Nanobody design against the molybdopterin synthase sulfur carrier subunit from Acidobacteriota

The surface covered by the binder is a strand edge of the target, the acidic loop that follows it, and one face of a neighboring helix. It is a mixed patch: leucines lie between the strand and the helix, acidic side chains crowd the loop, and a few arginines and a histidine sit around the rim. The target is the molybdopterin synthase sulfur carrier subunit from Acidobacteriota, possibly only one domain of it, and the binder is a nanobody. All structures here, and all effects on binding, were computed by a structure prediction model; none was measured in a laboratory.

Target sequence: MRVQVLFFGVLRDLVGRASETLELDEDATVADVLEHYQSRIPKIREMLPSLALSVNQHYSGPGAVLGNGDEVALLPPVSGGACR
Starting nanobody: DVQLVESGGGLVNPGGSLRLSCAASGRSFSTRAMGWFRQAPGKEREFVVAISSGGRTTDAVSLEGRFTISRDNAKNTVYLQINSLRPEDTAVYYCASPASAPRVIPLDAEGYDYWGQGTLVTVSS

In silico complex, binder last:
């Protein structure tokens, strides 16, 4: 299945793009998406405890199972409008 | 910690077929996704096809299923079968592998950490 990953704030700068597309196994979860990005960009691993996660514009946890065409957003913490 | 070497490129006639090989060195081949990209002269590198560690494949929709990937974990080798070759398929073809978890196949070049040197495929006009 294919999912789109959206990056906001500092994550957009770290990844270098606003979105990417991943092909996942059928029973994959948001945690699998996070593992990919923290392996690729180690600084993202440091941010994981503070990230908010959404699937199709609904806040979610790392254990959420993904479906084809889902939109996963990685949302950095908000502190008064400035990215930390 | 992975080295990738492509081979099998060359000059082919339109409508022909070609099989490219990618030999991987390193200890973790069987746990990695593998992909093929290509770069035509004056263009950016584009995704062609990829295979997960478990053998599941995905391809670029624009290529109309003409490109098939397979892997042989015993030989640490990935293959690209190209059928119905067209002049626009002329490009340097790259084998690539991400450092990502085995359940994820990136469809963008930025998701790949290891790249081969490339092998040139030329389709005569």
């Amino acid at each position: 299945m294919r999912v789109q990953v959206l990056f906001f704030g500092v994550l957009r700068d770290l990844v270098g793009r606003a979105s990417e597309t991943l092909e996942l196994d059928e029973d994959a979860t948001v945690a699998d998406v996070l593992e990919h990005y923290q392996s690729r960009i180690p600084k993202i691993r440091e941010m994981l405890p503070s990230l908010a996660l959404s699937v199709n514009q609904h806040y979610s946890g790392p254990g959420a199972v993904l479906g084809n065409g889902d939109e996963v957003a990685l949302l950095p913490p908000v502190s008064g409008g400035a990215c930390r | 910690d992975v080295q990738l070497v492509e081979s099998g490129g060359g000059l082919v006639n339109p409508g022909g077929s070609l099989r490219l090989s990618c030999a991987a060195s390193g200890r973790s081949f069987s746990t990695r996704a593998m992909g093929w990209f290509r770069q035509a002269p004056g263009k950016e590198r584009e995704f062609v096809v990829a295979i997960s560690s478990g053998g599941r494949t995905t391809d670029a929709v624009s290529l109309e299923g003409r490109f098939t990937i397979s892997r042989d974990n015993a030989k640490n080798t990935v293959y690209l079968q190209i059928n119905s070759l067209r002049p626009e398929d002329t490009a340097v073809y790259y084998c690539a592998s991400p450092a990502s978890a085995p359940r994820v196949i990136p469809l963008d070049a930025e998701g790949y950490d290891y790249w081969g040197q490339g092998t040139l495929v030329t389709v005569s006009s």

Residues are numbered sequentially along each chain, not by an antibody scheme. In the starting model, the binder's CDR3 did most of the work. R103 reached the target's acidic loop, with salt bridges to D27 and D32. V104 packed on the target's L22, L24 and H36, while I105 and L107 paired backbone to backbone with E23 and T21 on the strand. At the far end of the loop, the binder's D108 and E110 both formed salt bridges with the target's R17. CDR2 added R56, T58 and D59 near the target's R2, E23 and D25. Each round below changed two binder residues at once and was compared with the parent, the best design up to that point.

Round 1 tested R56S+T58I, both in CDR2. R56 had formed salt bridges with the target's E23 and D25, and T58 had hydrogen-bonded to R2 and E23. The pair was expected to hurt binding badly, and the parent stayed. The model could not place either new side chain reliably, so there were no new contacts to read. A likely reason is that serine, short and uncharged, could not replace arginine beside two acidic residues.

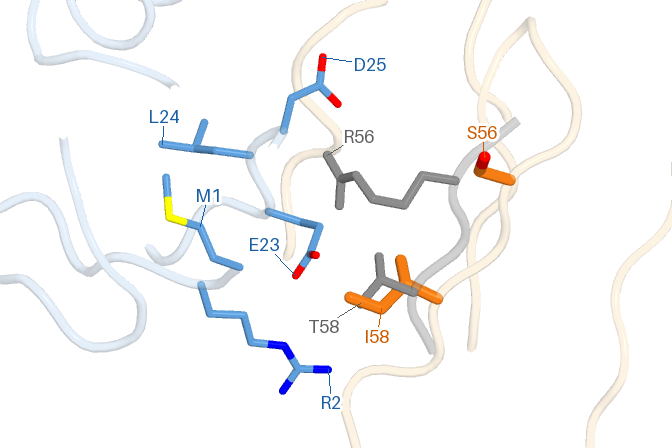
Close-up of R56S and T58I near target residues R2, E23 and D25, with the old side chains gray, the new ones orange and the target's residues blue. Only one of the repeated predictions is pictured each time, with dashes for its possible hydrogen bonds; some don't hold up in repeat predictions, and the text doesn't count them.

Round 2 combined D59Y in CDR2 with I105G in CDR3. D59 had made a backbone hydrogen bond to the target's R2; I105 had packed on E23 and paired with it through the backbone. The modelled interaction became far weaker, so neither mutation was kept. Again the new contacts could not be read with any confidence. Glycine has no side chain to pack and makes a loop more flexible, which may have unsettled the pairing at E23.

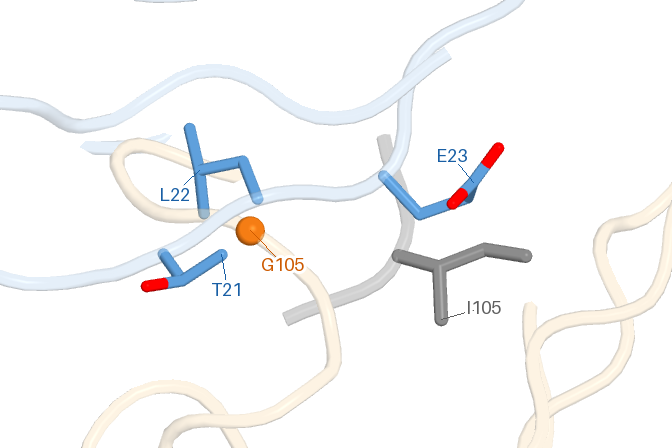
Close-up of I105G near target residues T21, L22 and E23, with the variant laid onto the earlier design's pose.

Round 3 turned to A101R+P106Q in CDR3. A101 had made no steady contact with the target, whereas P106 had packed on its H36. This version was predicted to bind far worse, and the parent was unchanged. Neither new residue settled into a position that could be trusted. Glutamine is polar and flexible where proline is nonpolar and stiff, so it was probably a poor substitute against H36, though the arginine may have done as much harm.

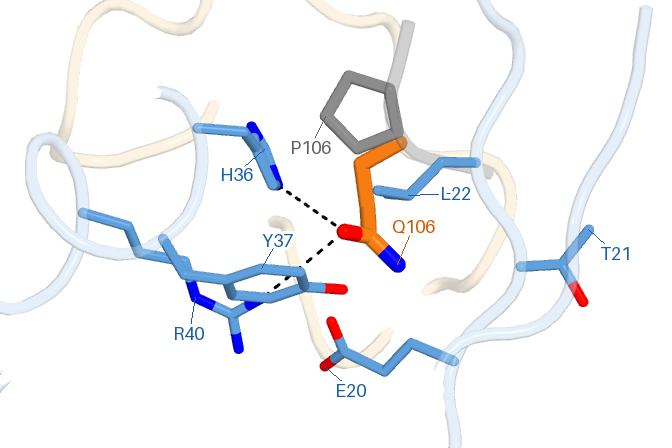
Close-up of P106Q near target residues L22, H36 and R40.

Round 4 paired M34L in CDR1 with A99P in CDR3. Neither old residue had touched the target steadily. The change was expected to enhance affinity, and both mutations were carried forward into a new parent. L34 still made no target contact, but P99 now packed on the target's S39 and R40. Proline's stiffness may have helped to hold this part of CDR3 against the helix, although the separate share of M34L is unknown.

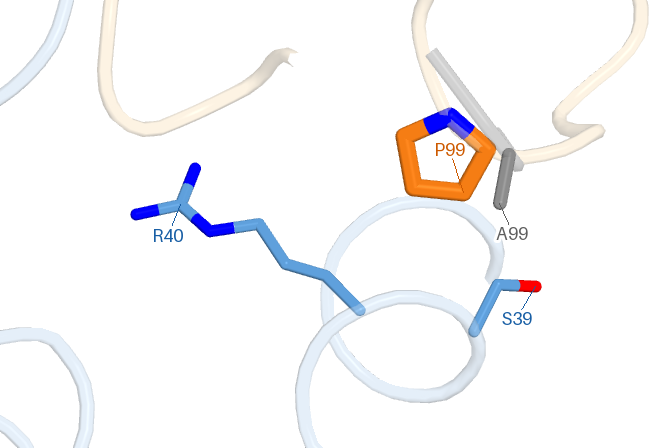
Close-up of A99P near target residues S39 and R40.

In round 5, T58I returned, this time with A109L in CDR3. T58 was still hydrogen-bonding to the target's R2 and E23 and packing on E23; A109 touched nothing on the target. Affinity was expected to fall, though less drastically than in the first three rounds, and the parent stayed. I58 kept the packing on E23 but lost both hydrogen bonds, and the neighboring D59 lost its backbone bond to R2. Isoleucine's side chain cannot hydrogen-bond, which probably left those polar partners unsatisfied. L109 made no contact of its own.

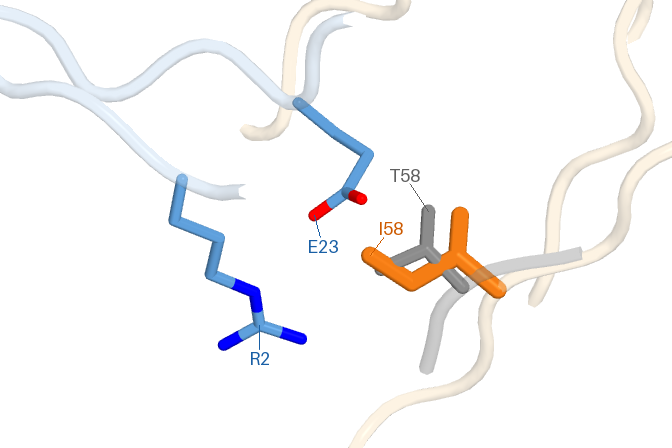
Close-up of T58I near target residues R2 and E23.

Round 6 changed two CDR3 residues, S100Y+R103H. S100 had made a backbone hydrogen bond to the target's S39. R103 had paired through its backbone with D25, packed on D25 and D32, and formed a salt bridge with D32. Predicted binding was about the same, so the parent was retained without these mutations. Y100 kept the backbone bond to S39. H103 lost the salt bridge but kept the backbone pairing and the packing, and added a hydrogen bond to D25. Histidine is polar and can still hydrogen-bond to an acidic residue, which may have made up for the lost salt bridge.

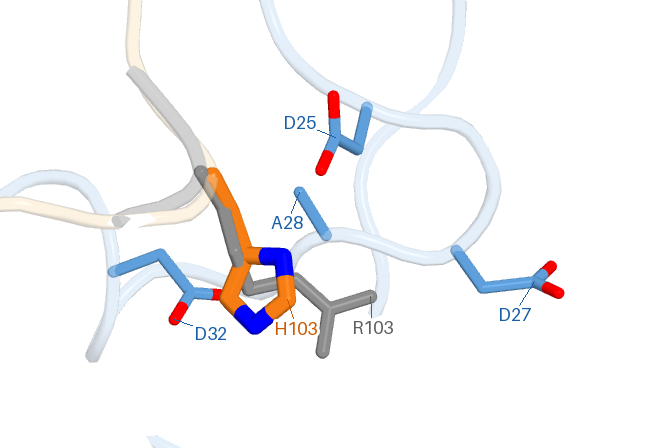
Close-up of R103H near target residues D25 and D32.

Round 7 joined T58V in CDR2 to G111N in CDR3. T58 still had its hydrogen bonds to the target's R2 and E23, while G111 only grazed H36 and R40. The modelled interaction weakened greatly, and the parent stood. V58 kept only its packing on E23. N111 gained hydrogen bonds to the target's E20, H36 and R40, yet nearby D108 lost its packing on E20 and E110 its backbone bond to R40. A side chain where glycine had none may have disturbed its neighbors, so that the new bonds came at a price.

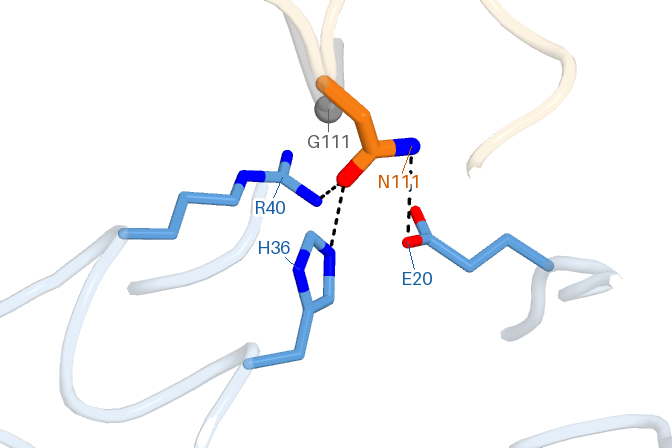
Close-up of G111N near target residues E20, H36 and R40.

Round 8 tried P98V+A109L in CDR3; neither P98 nor A109 had touched the target steadily. The design was predicted to bind better, and both mutations joined the parent. V98 now packed on the target's R40, S100 hydrogen-bonded to H36 through its side chain, and L107 also packed on L22. In CDR2, however, T58 lost its hydrogen bonds to R2 and E23, and D59 lost its backbone bond to R2. Valine's nonpolar side chain may have suited the hydrocarbon part of R40. L109 again touched nothing on the target, and its own effect cannot be separated.

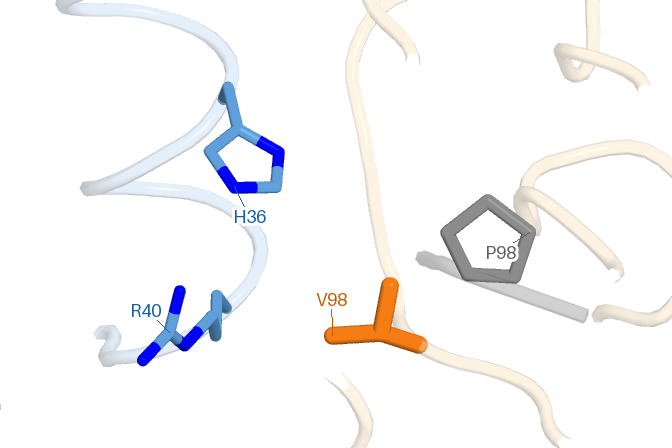
Close-up of P98V near target residues H36 and R40.

Round 9 tested V98L+R103F. In the new parent, V98 packed on the target's R40, and R103 held salt bridges with D25 and D32 while packing on D25, D27 and D32. The pair was expected to reduce affinity severely, so the parent remained. L98 left R40 and merely grazed H36. F103 kept its backbone pairing with D25 but packed on that residue alone. Phenylalanine carries no charge and cannot hydrogen-bond through its side chain, a likely handicap among so many acidic residues.

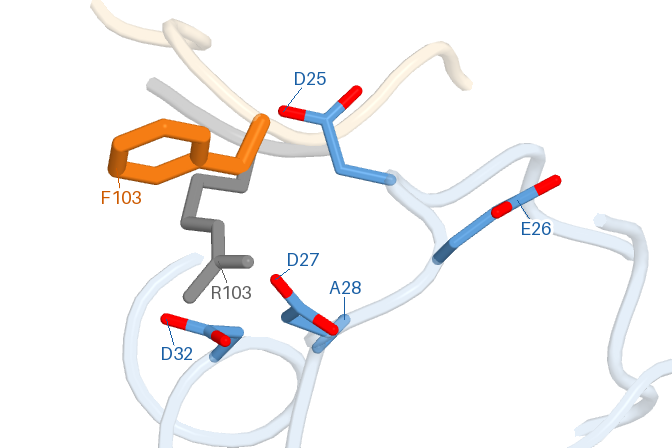
Close-up of R103F near target residues D25, D27 and D32.

Round 10 combined I105V with G111K. I105 was paired through its backbone with the target's E23, and G111 lay close to E20 and R40 without a firm contact. Binding was predicted to be far worse, and the parent was kept. The model did not settle on a dependable arrangement for either residue. Valine is only slightly smaller than isoleucine; lysine is long where glycine has no side chain at all, and may simply not have fitted.

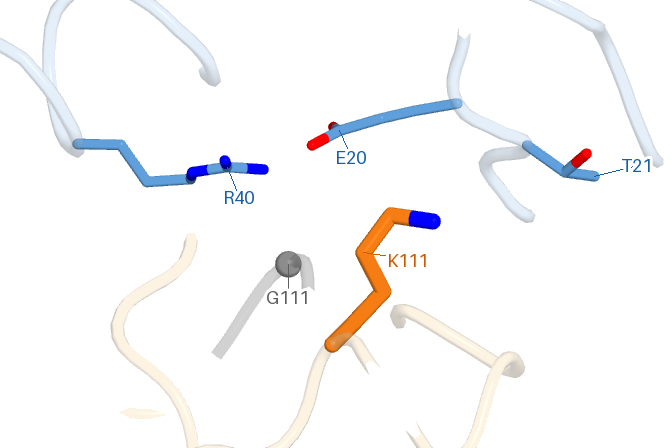
Close-up of G111K near target residues E20 and R40.

Round 11 put P99T together with G111I. P99 had packed on the target's S39 and R40, and G111 had only skirted E20 and R40. The result was expected to hurt binding badly, leaving the parent in place. T99 held on to both S39 and R40, and I111 packed on R17, E20 and R40. Elsewhere, though, R103 lost its backbone pairing with D25, and both R103 and V104 lost their packing on D32. The bulk of isoleucine in place of glycine may have pushed the loop away from those contacts.

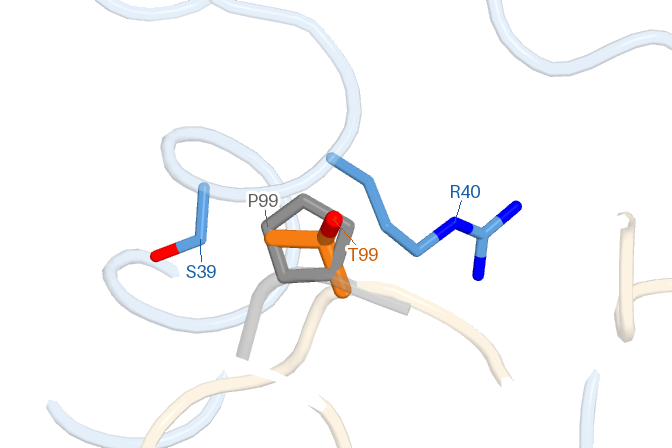
Close-up of P99T near target residues S39 and R40.

Round 12 changed S100P+P106A. Both old residues had met the target's H36, S100 through a side-chain hydrogen bond and P106 through packing. The modelled interaction became much weaker, and the parent held. P100 made a backbone hydrogen bond to S39 instead, while A106 only skimmed T21, L22 and H36. T58 and D59 regained hydrogen bonds to R2, but V98 lost its packing on R40 and R103 its salt bridge with D25. The likeliest cost was at H36: proline has no hydroxyl to offer, and alanine is smaller than proline.

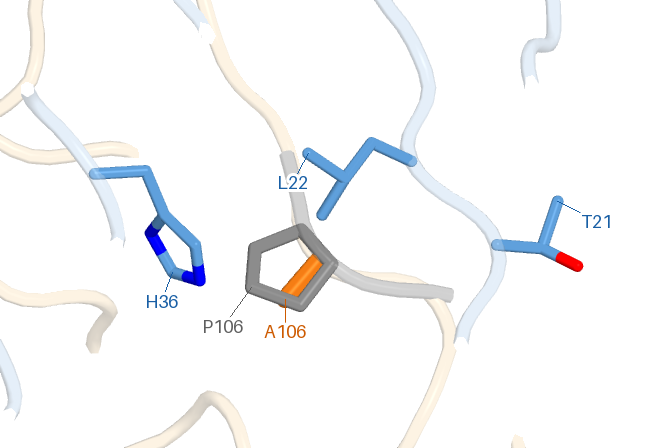
Close-up of P106A near target residues T21, L22 and H36.

Round 13 introduced R103E+I105F. R103 had its salt bridges to the target's D25 and D32, and I105 its backbone pairing with E23. This pair was predicted to bind far worse, so neither mutation was adopted. E103 sat against D25 with the same negative charge. F105 kept the pairing and added packing on E23, but that did not rescue the design. Repulsion between E103 and the acidic loop is the plainest explanation.

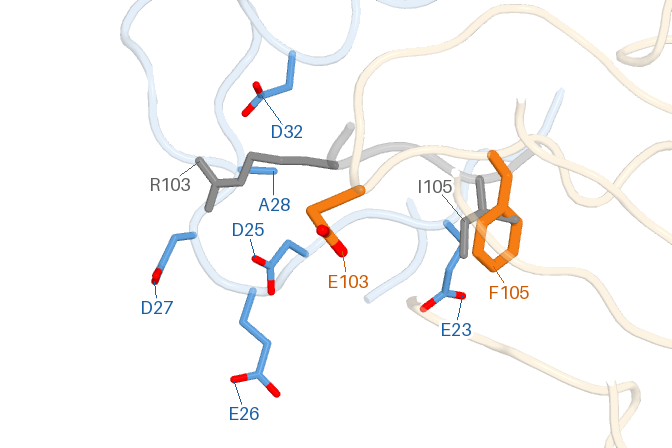
Close-up of R103E and I105F near target residues E23, D25 and D32.

Round 14 tried V104E+L107I in the middle of CDR3. V104 had packed on the target's L22, L24, D32 and H36; L107 had packed on R2, T21, L22 and E23 while pairing through its backbone with T21. Affinity was expected to drop sharply, and the parent stayed. No trustworthy new contacts emerged. Placing a charged glutamate against two leucines, with the acidic D32 nearby, was probably unfavorable, though the part played by L107I remains open.

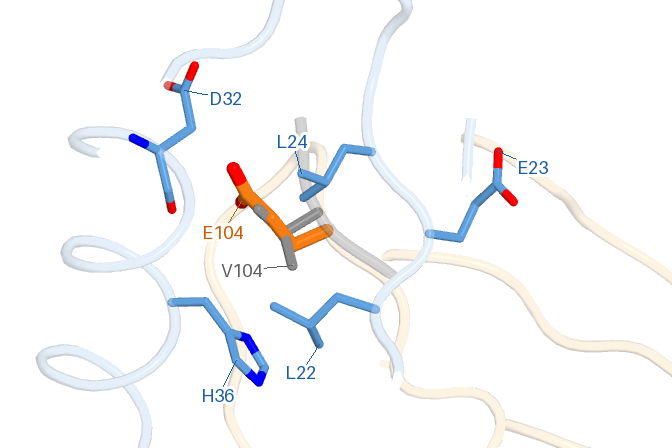
Close-up of V104E near target residues L22, L24, D32 and H36.

Round 15 paired D108E with D113Q. D108 had a salt bridge with the target's R17 and a side-chain hydrogen bond to the backbone of T21, while D113 lay at the edge of R40. The pair was expected to hurt binding badly, and the parent was unchanged. E108 kept the salt bridge but lost the bond to T21, and Q113 made no steady contact. Farther away, S100 lost its bond to H36 and R103 its salt bridge with D25, while CDR2 gained several hydrogen bonds. Glutamate has the same charge as aspartate but is longer, which may have spoiled the fit at T21.

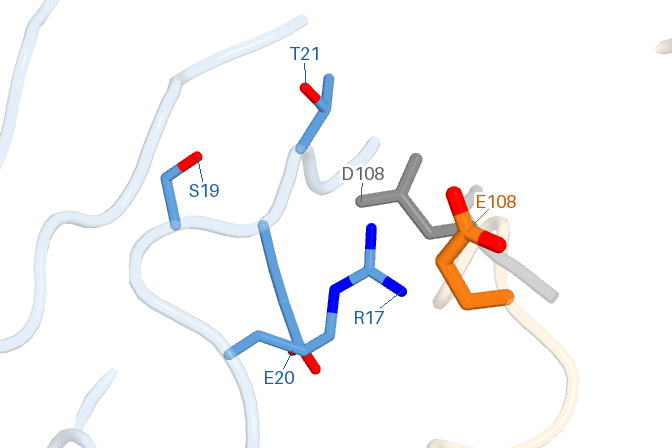
Close-up of D108E near target residues R17 and T21.

Round 16 returned to CDR2 with R56Y+T58I. R56 had packed on the target's D25 and formed a salt bridge with it. T58, no longer hydrogen-bonded in this parent, only packed on E23. The modelled interaction grew stronger, and both mutations were carried forward. Y56 hydrogen-bonded to E23 and packed on E23, L24 and D25, and I58 kept the packing on E23. In exchange, A101 lost its packing on H36 and R103 its salt bridge with D32. Tyrosine offers a broad aromatic ring as well as a hydroxyl, which may suit a spot where a leucine sits between acidic residues.

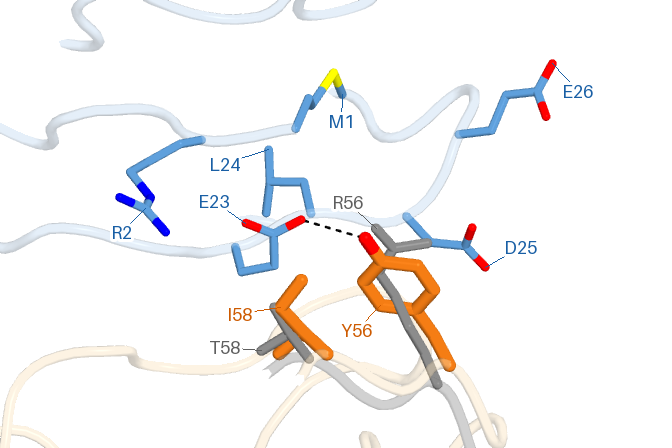
Close-up of R56Y and T58I near target residues E23, L24 and D25.

Round 17 tested S100R+G111F. S100 had its side-chain hydrogen bond to the target's H36, and G111 lay near E20 and R40. The design was predicted to bind far worse, and the parent stayed. The model offered no reliable position for either new side chain. Phenylalanine is very large for a place held by glycine, so crowding is a reasonable guess.

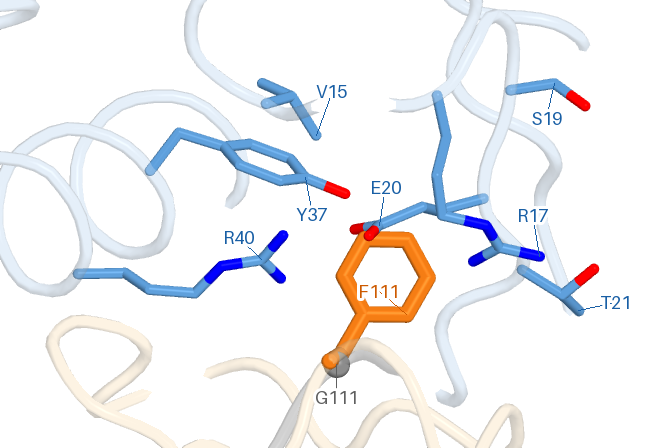
Close-up of G111F near target residues R17, E20 and R40, with the variant laid onto the earlier design's pose.

The overall best was therefore the design from round 16, which carried M34L, R56Y, T58I, P98V, A99P and A109L. It was predicted to bind far better than the starting nanobody.

Best design: DVQLVESGGGLVNPGGSLRLSCAASGRSFSTRALGWFRQAPGKEREFVVAISSGGYTIDAVSLEGRFTISRDNAKNTVYLQINSLRPEDTAVYYCASVPSAPRVIPLDLEGYDYWGQGTLVTVSS

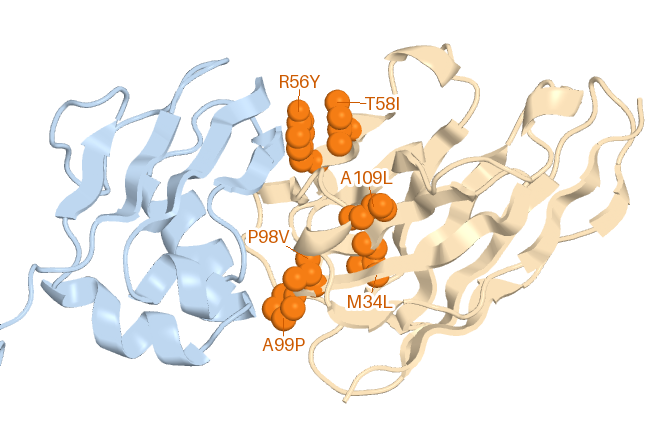
The whole final complex, with the target pale blue, the binder pale orange and the side chains that differ from the start shown as orange spheres.

What this target wants from a binder, as far as the predictions show, is a CDR3 that lies along its strand and reaches both the acidic loop and the helix. The center favors nonpolar side chains: V104 on the target's L22, L24 and H36, with I105 and L107 paired to the strand on either side of it. Glycine, valine and phenylalanine at 105 all appeared in losing pairs, so isoleucine is the safest choice there, though no round tested it alone.

Position 103, facing D25 and D32, favors a positive or hydrogen-bonding side chain. Arginine served well and histidine appeared tolerable, while phenylalanine and glutamate each came with a large predicted loss. At the other end, an acidic residue at 108 suits the target's R17, with aspartate favored over glutamate. E110 also met R17 but was never varied.

Against the helix, the predictions favor valine at 98, proline at 99 and proline at 106, with a small polar serine at 100. In CDR2, position 56 favors a side chain with reach, tyrosine or arginine rather than serine. Position 58 depends on its surroundings: isoleucine was in losing pairs while threonine still hydrogen-bonded to R2 and E23, and in a gaining pair once those bonds were gone.

The main things to avoid are negative charge beside the acidic loop or the leucines, and any side chain at 111, where asparagine, lysine, isoleucine and phenylalanine all appeared in pairs with large predicted losses. Since every round changed two residues, these remain preferences to test one at a time. That applies most to M34L and A109L, which never touched the target and whose own effects are unknown.